# Designing a minibinder against quinol monooxygenase YgiN

The target is quinol monooxygenase YgiN from Alphaproteobacteria.

Target sequence: MSMPKIAIIVDYDIIDGKEAEFTALIHEHARLTLSEEAGCLRFEVVKPIERNGTPIPGKLMLTELYADETALGVHENNPRMPSVRAATAPLLKSMKLTIGTQD

Starting binder sequence: MKTKYVFVELDDGVMLHVVYGDGNYFVISDDLEYLKDLAENGSEEELKEAEKEAKKEYPNYFII

Modelled complex:
Amino acid sequence: MSMPKIAIIVDYDIIDGKEAEFTALIHEHARLTLSEEAGCLRFEVVKPIERNGTPIPGKLMLTELYADETALGVHENNPRMPSVRAATAPLLKSMKLTIGTQD
Amino acid sequence: MKTKYVFVELDDGVMLHVVYGDGNYFVISDDLEYLKDLAENGSEEELKEAEKEAKKEYPNYFII
């Protein structure tokens, strides 16, 4: 056993008026990743809310989990990645990516 | 032909996306003046090389 599971959390800040388009692209990316990659254990889209349940406009998050570093490598090398980047980058103000381990 | 470009802010840098003909190039750096020069004046060959270097220096942003 060489490494624990690898978690990725992405925080997106989306250009005004582009949230629906961005969200649709990210849901499709999530669906395809889970379908194509046996080593992807979680790939979920999260809509940030205020504590009272009110959605926070322009914000979206991803929470991902990979079985090990090899599974992460499979994801990094998925041939769809350049297309996903090209479709999503014009819709974003910013993004932040955090990588960690998870039991 | 370079037709458009955008900048996306990252936690530890900026990502430049350039559409050049049918190609899409992604360059990441913390040097915004370097990125602006690439966006305005970079050849397709310079963009390809800069992307290769960005993948080495900022590999995490090439996974999503």

All structures here are computed, and every verdict on binding comes from a prediction of the interface rather than a measurement.

## The first strand and the C-terminal tail

The first variant, D11→P/F62→L, comes out behind the starting design in the prediction. Binder D11, in the loop after strand 1, originally rests against target K96, while binder F62, at the end of helix 2, lies against target R85 and hydrogen bonds to it through the backbone. The variant cannot be placed reliably on the target, so its contacts are unknown. Proline may constrain the loop, or leucine may be a poor substitute for a ring beside arginine, but the effects cannot be separated.

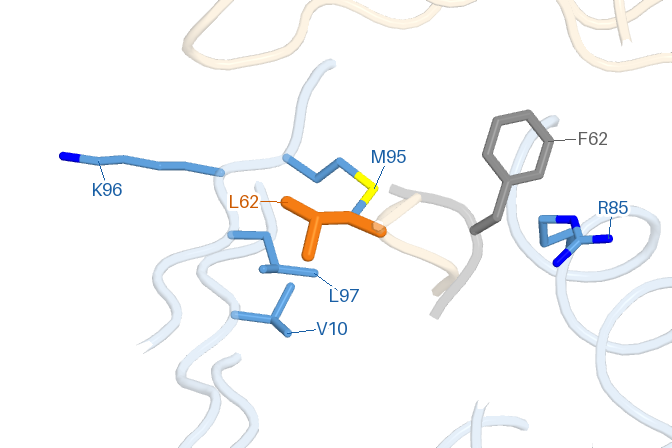
F62→L, with the variant laid onto the earlier design's pose, shows the old side chain in gray, the new one in orange and target V10, R85, M95, K96 and L97 in blue. These views use one predicted model apiece and draw its polar contacts as dashes; a bond that most other predictions lack is treated as absent in the text.

E9→V, in binder strand 1, comes out about level, and the starting design remains the current lead. Either residue forms backbone hydrogen bonds with the backbone of target K93 and M95 and touches target S94. This is strand pairing, which probably explains why the side chain can lose its charge with little effect. Binder I64 also picks up contacts with target V10 and L97, to no evident benefit.

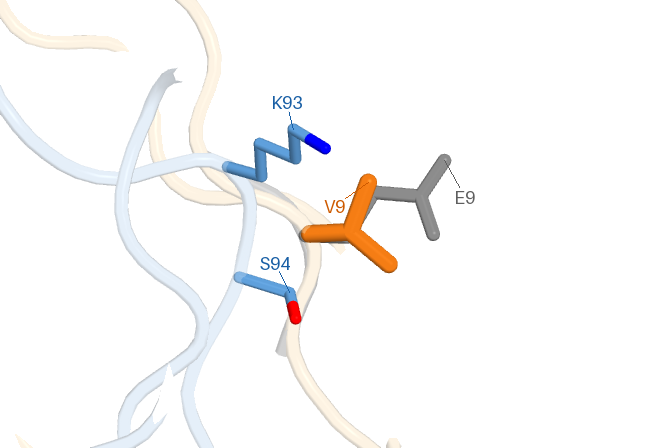
E9→V is shown beside target K93 and S94.

With I64→A, at the binder's C-terminus, the design comes out ahead in the prediction. Isoleucine touches target M95, and its backbone hydrogen bonds to target H29 and H75. Alanine retains only the bond to H29 in this model, and binder Y61 also loses touch with M95. A smaller residue may let the tail settle with less strain, although the contacts alone do not explain the gain. This variant becomes the current lead.

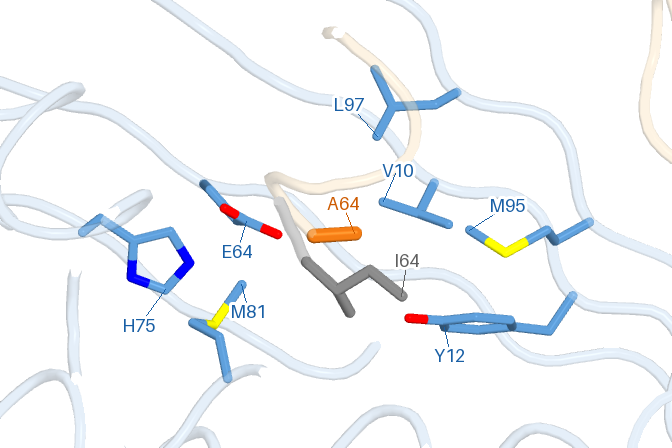
I64→A is shown among target V10, Y12, E64, H75, M81, M95 and L97.

Next door in the tail, I63→W falls behind the current lead. Tryptophan meets the same target residues as isoleucine, I8, L72 and E76, and adds a backbone hydrogen bond to target H75. A close approach of like charges, binder K55 and target R85, disappears as well. Both changes look favorable, so the cost may lie in accommodating the bulky indole. Isoleucine stays.

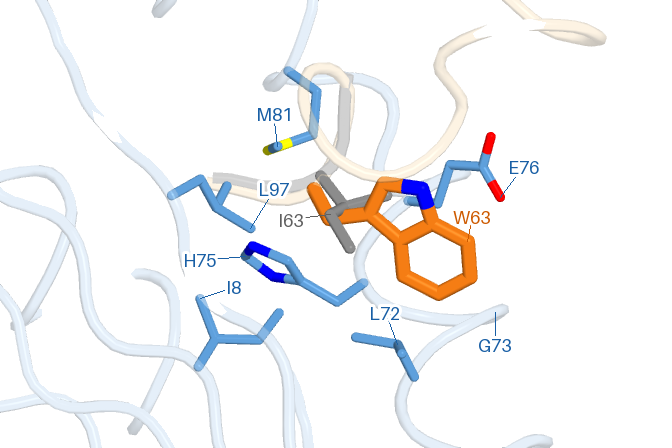
I63→W is shown with nearby target residues, including I8, L72, H75 and E76.

## The sheet face against target residues 85 to 94

V6→N, in binder strand 1, comes out far ahead in the prediction. Valine leans on target P90, whereas asparagine hydrogen bonds to the backbone of target A89, and binder F26 gains a contact with A89 too. Carbonyls near the end of a helix often lack partners within it, so a short amide plausibly supplies a donor where valine offers only carbon. N6 joins A64 in the current lead.

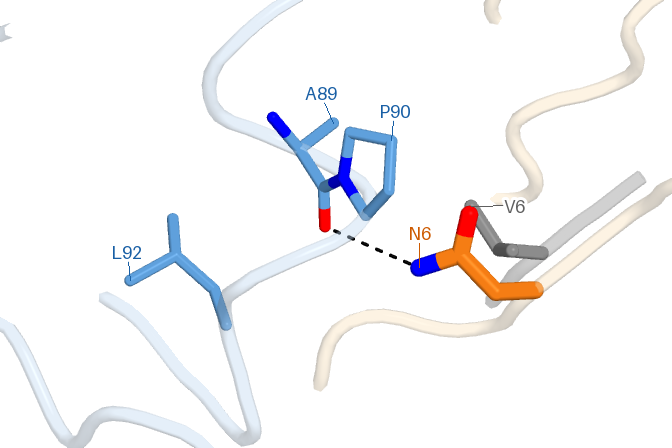
V6→N is shown next to target A89, P90 and L92.

The pair H17→N/A64→I lands behind and is dropped. In binder strand 2, histidine spans target A86, A89 and P90, but asparagine reaches only A89, and binder V8 loses its own contact with that alanine. The restored isoleucine touches target V10, M95 and L97, with its backbone hydrogen bond moving from target H29 to H75. Thinner coverage of the helix and reversal of the earlier tail substitution could both contribute.

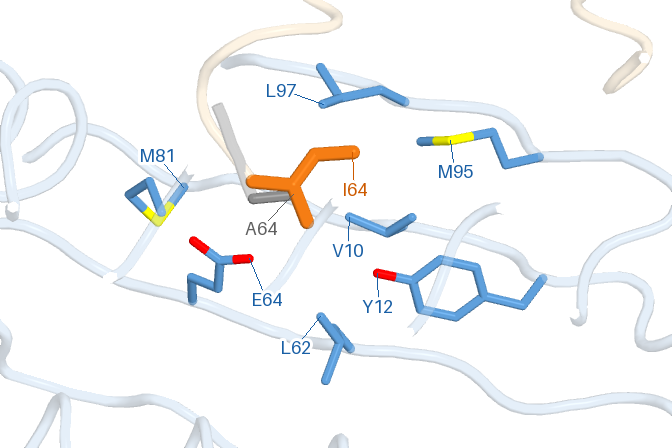
A64→I is shown among target V10, Y12, L62, E64, M81, M95 and L97.

V8→I/H17→L puts the design far behind in the prediction. In the current lead, binder V8 sits on strand 1 against target A89, L92 and S94, beside the patch covered by binder H17. The variant has no trustworthy docked arrangement to compare. An extra methyl group might crowd position 8, or leucine might fail to replace the flat imidazole, and this pair alone cannot tell us which. Neither is kept.

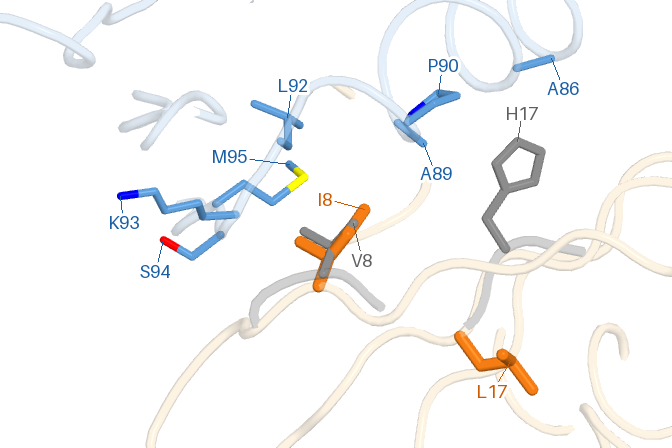
V8→I/H17→L is shown with target A86, A89, P90 and L92 through M95.

V8→A/E9→N, both in binder strand 1, also finishes far behind the current lead. Alanine still reaches target L92 but gives up A89 and S94. Asparagine at position 9 preserves the backbone pairing with target K93 and M95 and the contact with S94, while binder N6 newly touches target P90. Since the pairing survives and position 9 tolerates valine, lost packing at position 8 is the likelier cause, though no variant isolates it.

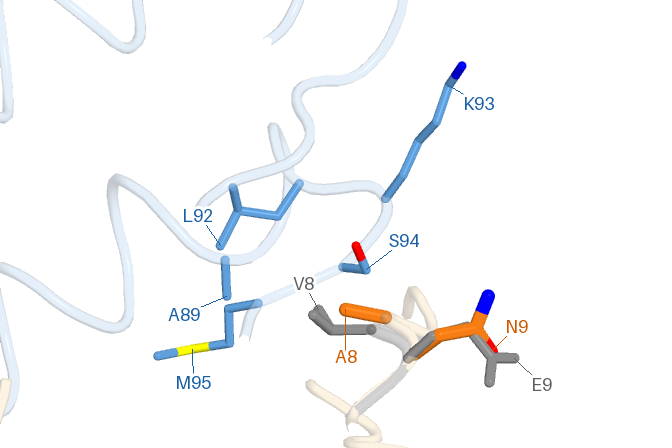
V8→A/E9→N is shown alongside target A89, L92, K93, S94 and M95.

In binder strand 3, N24→G comes out behind in the prediction. Asparagine rests against target A86, and glycine makes no lasting contact with the target. Glycine also tends to destabilize a β-strand, so the loss could reflect a looser sheet as well as the missing contact. N24 is retained.

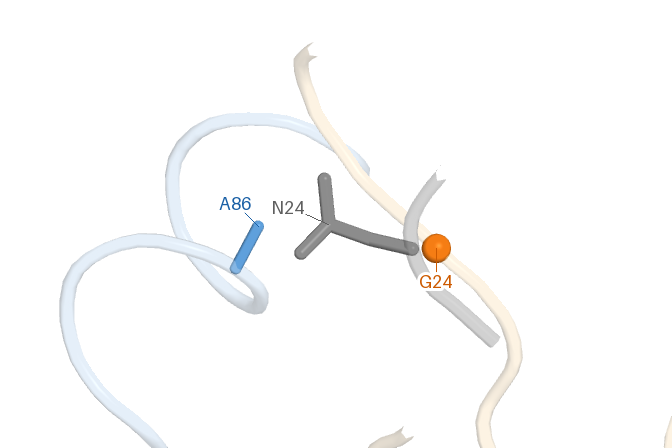
N24→G is shown opposite target A86.

N6→L leaves the variant far behind the current lead. Leucine trades the hydrogen bond to the backbone of target A89 for a nonpolar contact with target P90, and binder F26 loses touch with A89. This essentially restores the arrangement seen with valine. Taken together, the three residues tried here suggest that the site rewards a hydrogen bond more than hydrophobic bulk, and asparagine stays.

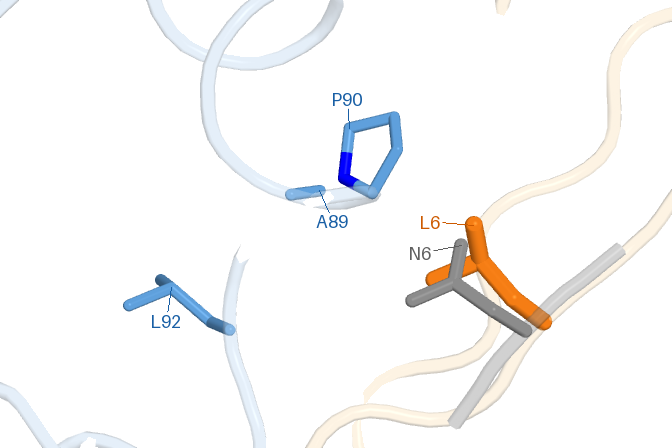
N6→L is shown next to target A89, P90 and L92.

## The outlying helices and the rings facing the target

K48→R/P59→G, both in binder helix 2, comes out ahead in the prediction. Neither position engages the target consistently before or after, so the contacts offer no explanation. Replacing proline with glycine could free the backbone leading into binder residues 61 to 64, and arginine could alter interactions within the binder, but neither can be credited alone. Both pass into the current lead.

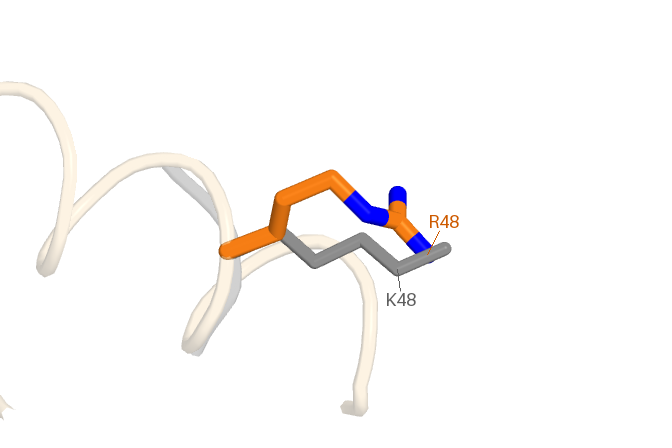
K48→R is shown with no target residue near enough to draw.

Back on binder strand 2, H17→F ends up behind this new lead. Phenylalanine covers target A86, A89 and P90 just as histidine does, but binder V8 loses contact with A89. The somewhat larger ring may shift the sheet against the target helix, or histidine's polarity may suit the position better.

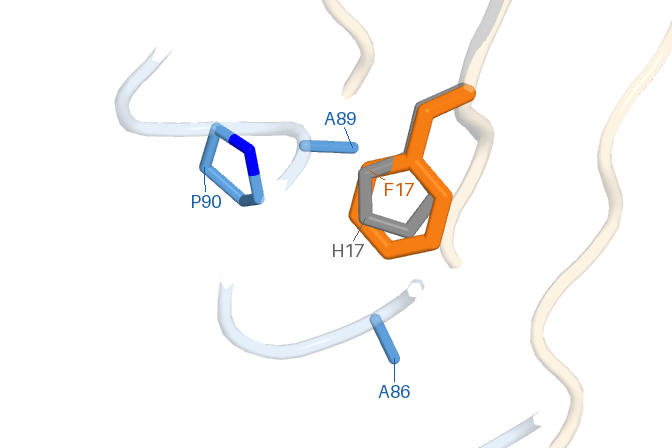
H17→F is shown against target A86, A89 and P90.

On its own, H17→L drops far behind in the prediction. Leucine holds none of histidine's contacts with target A86, A89 and P90, and a contact gained between binder I63 and target L72 does not compensate. This substitution could therefore be enough to account for the earlier V8→I/H17→L result. A flat ring seems necessary to span the patch, with histidine the best fit among those tried, and it is kept.

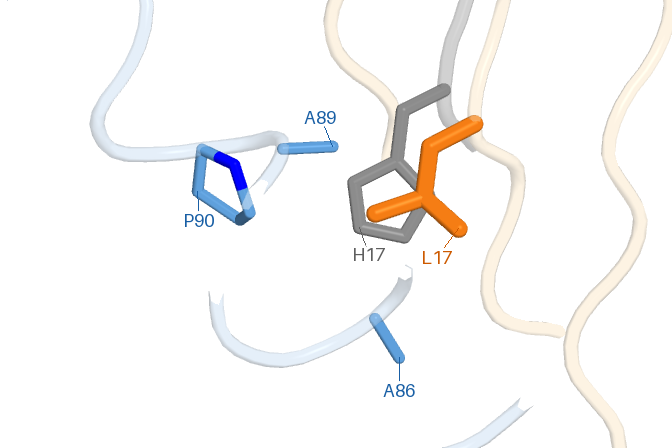
H17→L is shown against target A86, A89 and P90.

E57→D, in binder helix 2, runs about even with the current lead and is not adopted. Neither residue has a persistent partner on the target. Shortening the side chain while keeping its charge appears to matter little here.

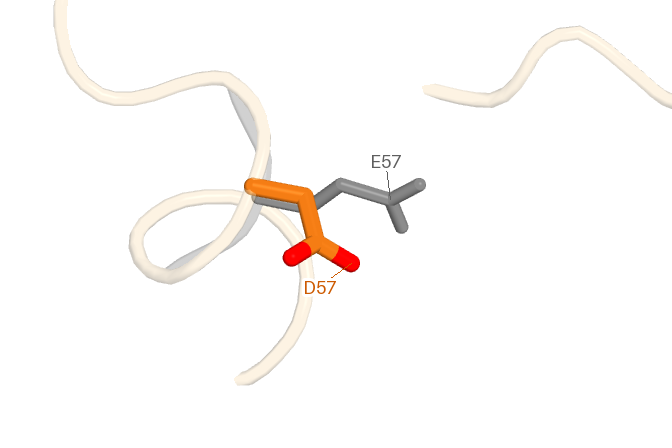
E57→D is shown with no target residue within drawing range.

F26→Q, in binder strand 3, comes out behind in the prediction. Phenylalanine lies across target R85 and A86. Glutamine still touches R85 and hydrogen bonds to both its backbone and its side chain, but the A86 contact goes, as does that between binder V8 and target A89. Polar groups must shed water to pair up, which may be why the new bonds do not repay the loss of the ring.

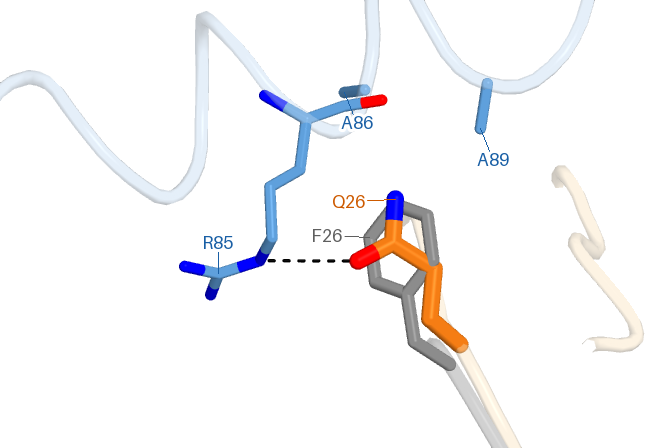
F26→Q is shown beside target R85, A86 and A89.

At the same position, F26→V also falls behind the current lead. Valine only grazes target R85 and misses A86, although binder N6 gains a contact with target P90. Hydrophobic character alone seems insufficient. With glutamine also behind, the reach and broad face of phenylalanine are probably what count, and F26 stays.

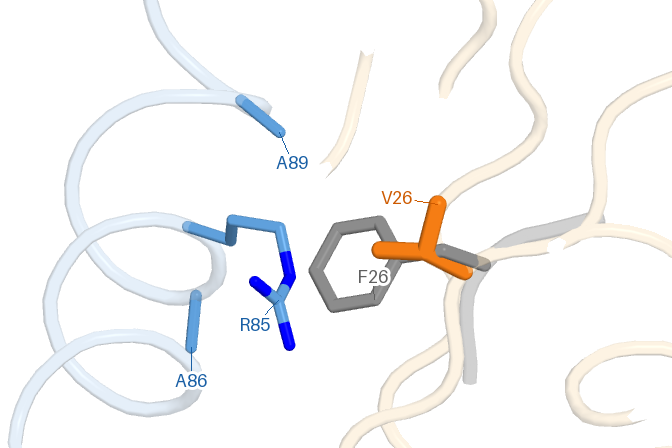
F26→V is shown beside target R85, A86 and A89.

E33→D, in binder helix 1, leaves the prediction essentially unchanged and is not carried forward. Neither acid makes sustained contact with the target, consistent with a conservative substitution outside the interface.

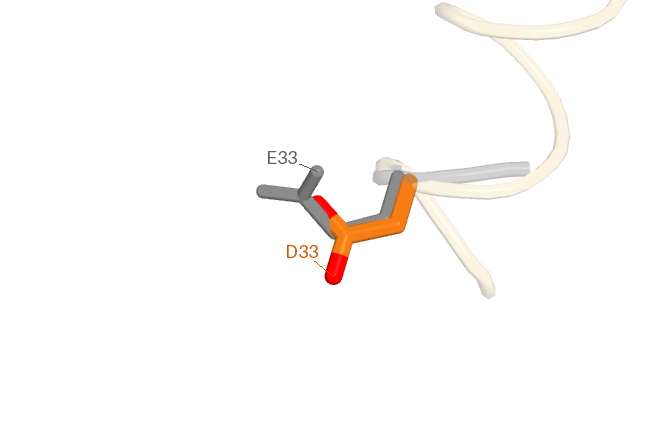
E33→D is shown without target residues, as none lies close enough.

## What the target surface asks of a binder

The best design overall carries V6→N/K48→R/P59→G/I64→A. It comes out far ahead of the starting design in the prediction, and its interface is modelled with confidence.

Final binder sequence: MKTKYNFVELDDGVMLHVVYGDGNYFVISDDLEYLKDLAENGSEEELREAEKEAKKEYGNYFIA

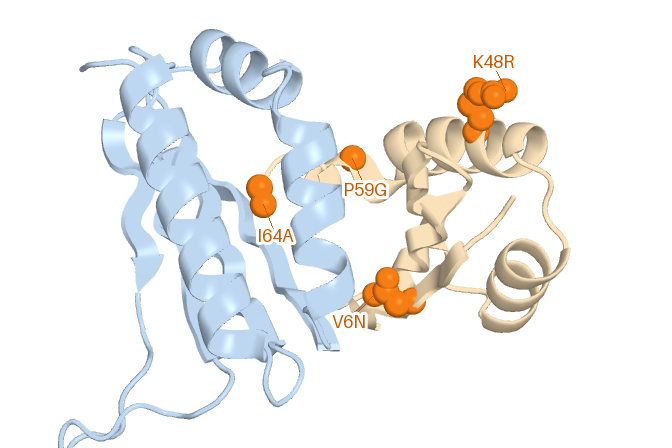
The whole final complex is shown with the target in pale blue, the binder in pale orange and the side chains that differ from the start as orange spheres.

The predictions favor a binder that pairs a strand with target K93 to M95 and lays its sheet against the helical stretch from target R85 to P90. Binder position 9 supplies the pairing through its backbone and accepts either glutamate or valine. Beside it, binder L10 and D11 touch target M95 and K96, though neither is tested alone.

On the sheet, the clearest predicted preferences are asparagine at binder position 6, hydrogen bonded to the backbone of target A89, and histidine at 17, spanning target A86, A89 and P90. Position 26 does best with an aromatic ring over target R85 and A86, and 24 with a side chain that reaches A86. Valine appears well sized for position 8, although that evidence comes only from paired substitutions.

Toward the C-terminus, binder Y61 lies against target M95 and L97, binder F62 meets target R85, and the tail's backbone hydrogen bonds to target H29 and H75 in the final model. Here the predictions favor isoleucine over tryptophan at binder position 63 and alanine over isoleucine at 64. They also favor binder R48 and G59 together, for reasons the contacts do not reveal.

The predictions argue against valine or leucine at binder position 6, leucine or phenylalanine at 17, glycine at 24, loss of the ring at 26 and extra bulk in the tail. Several variants gain contacts and still come out behind, so predicted binding seems to depend on each side chain suiting its site without displacing its neighbors.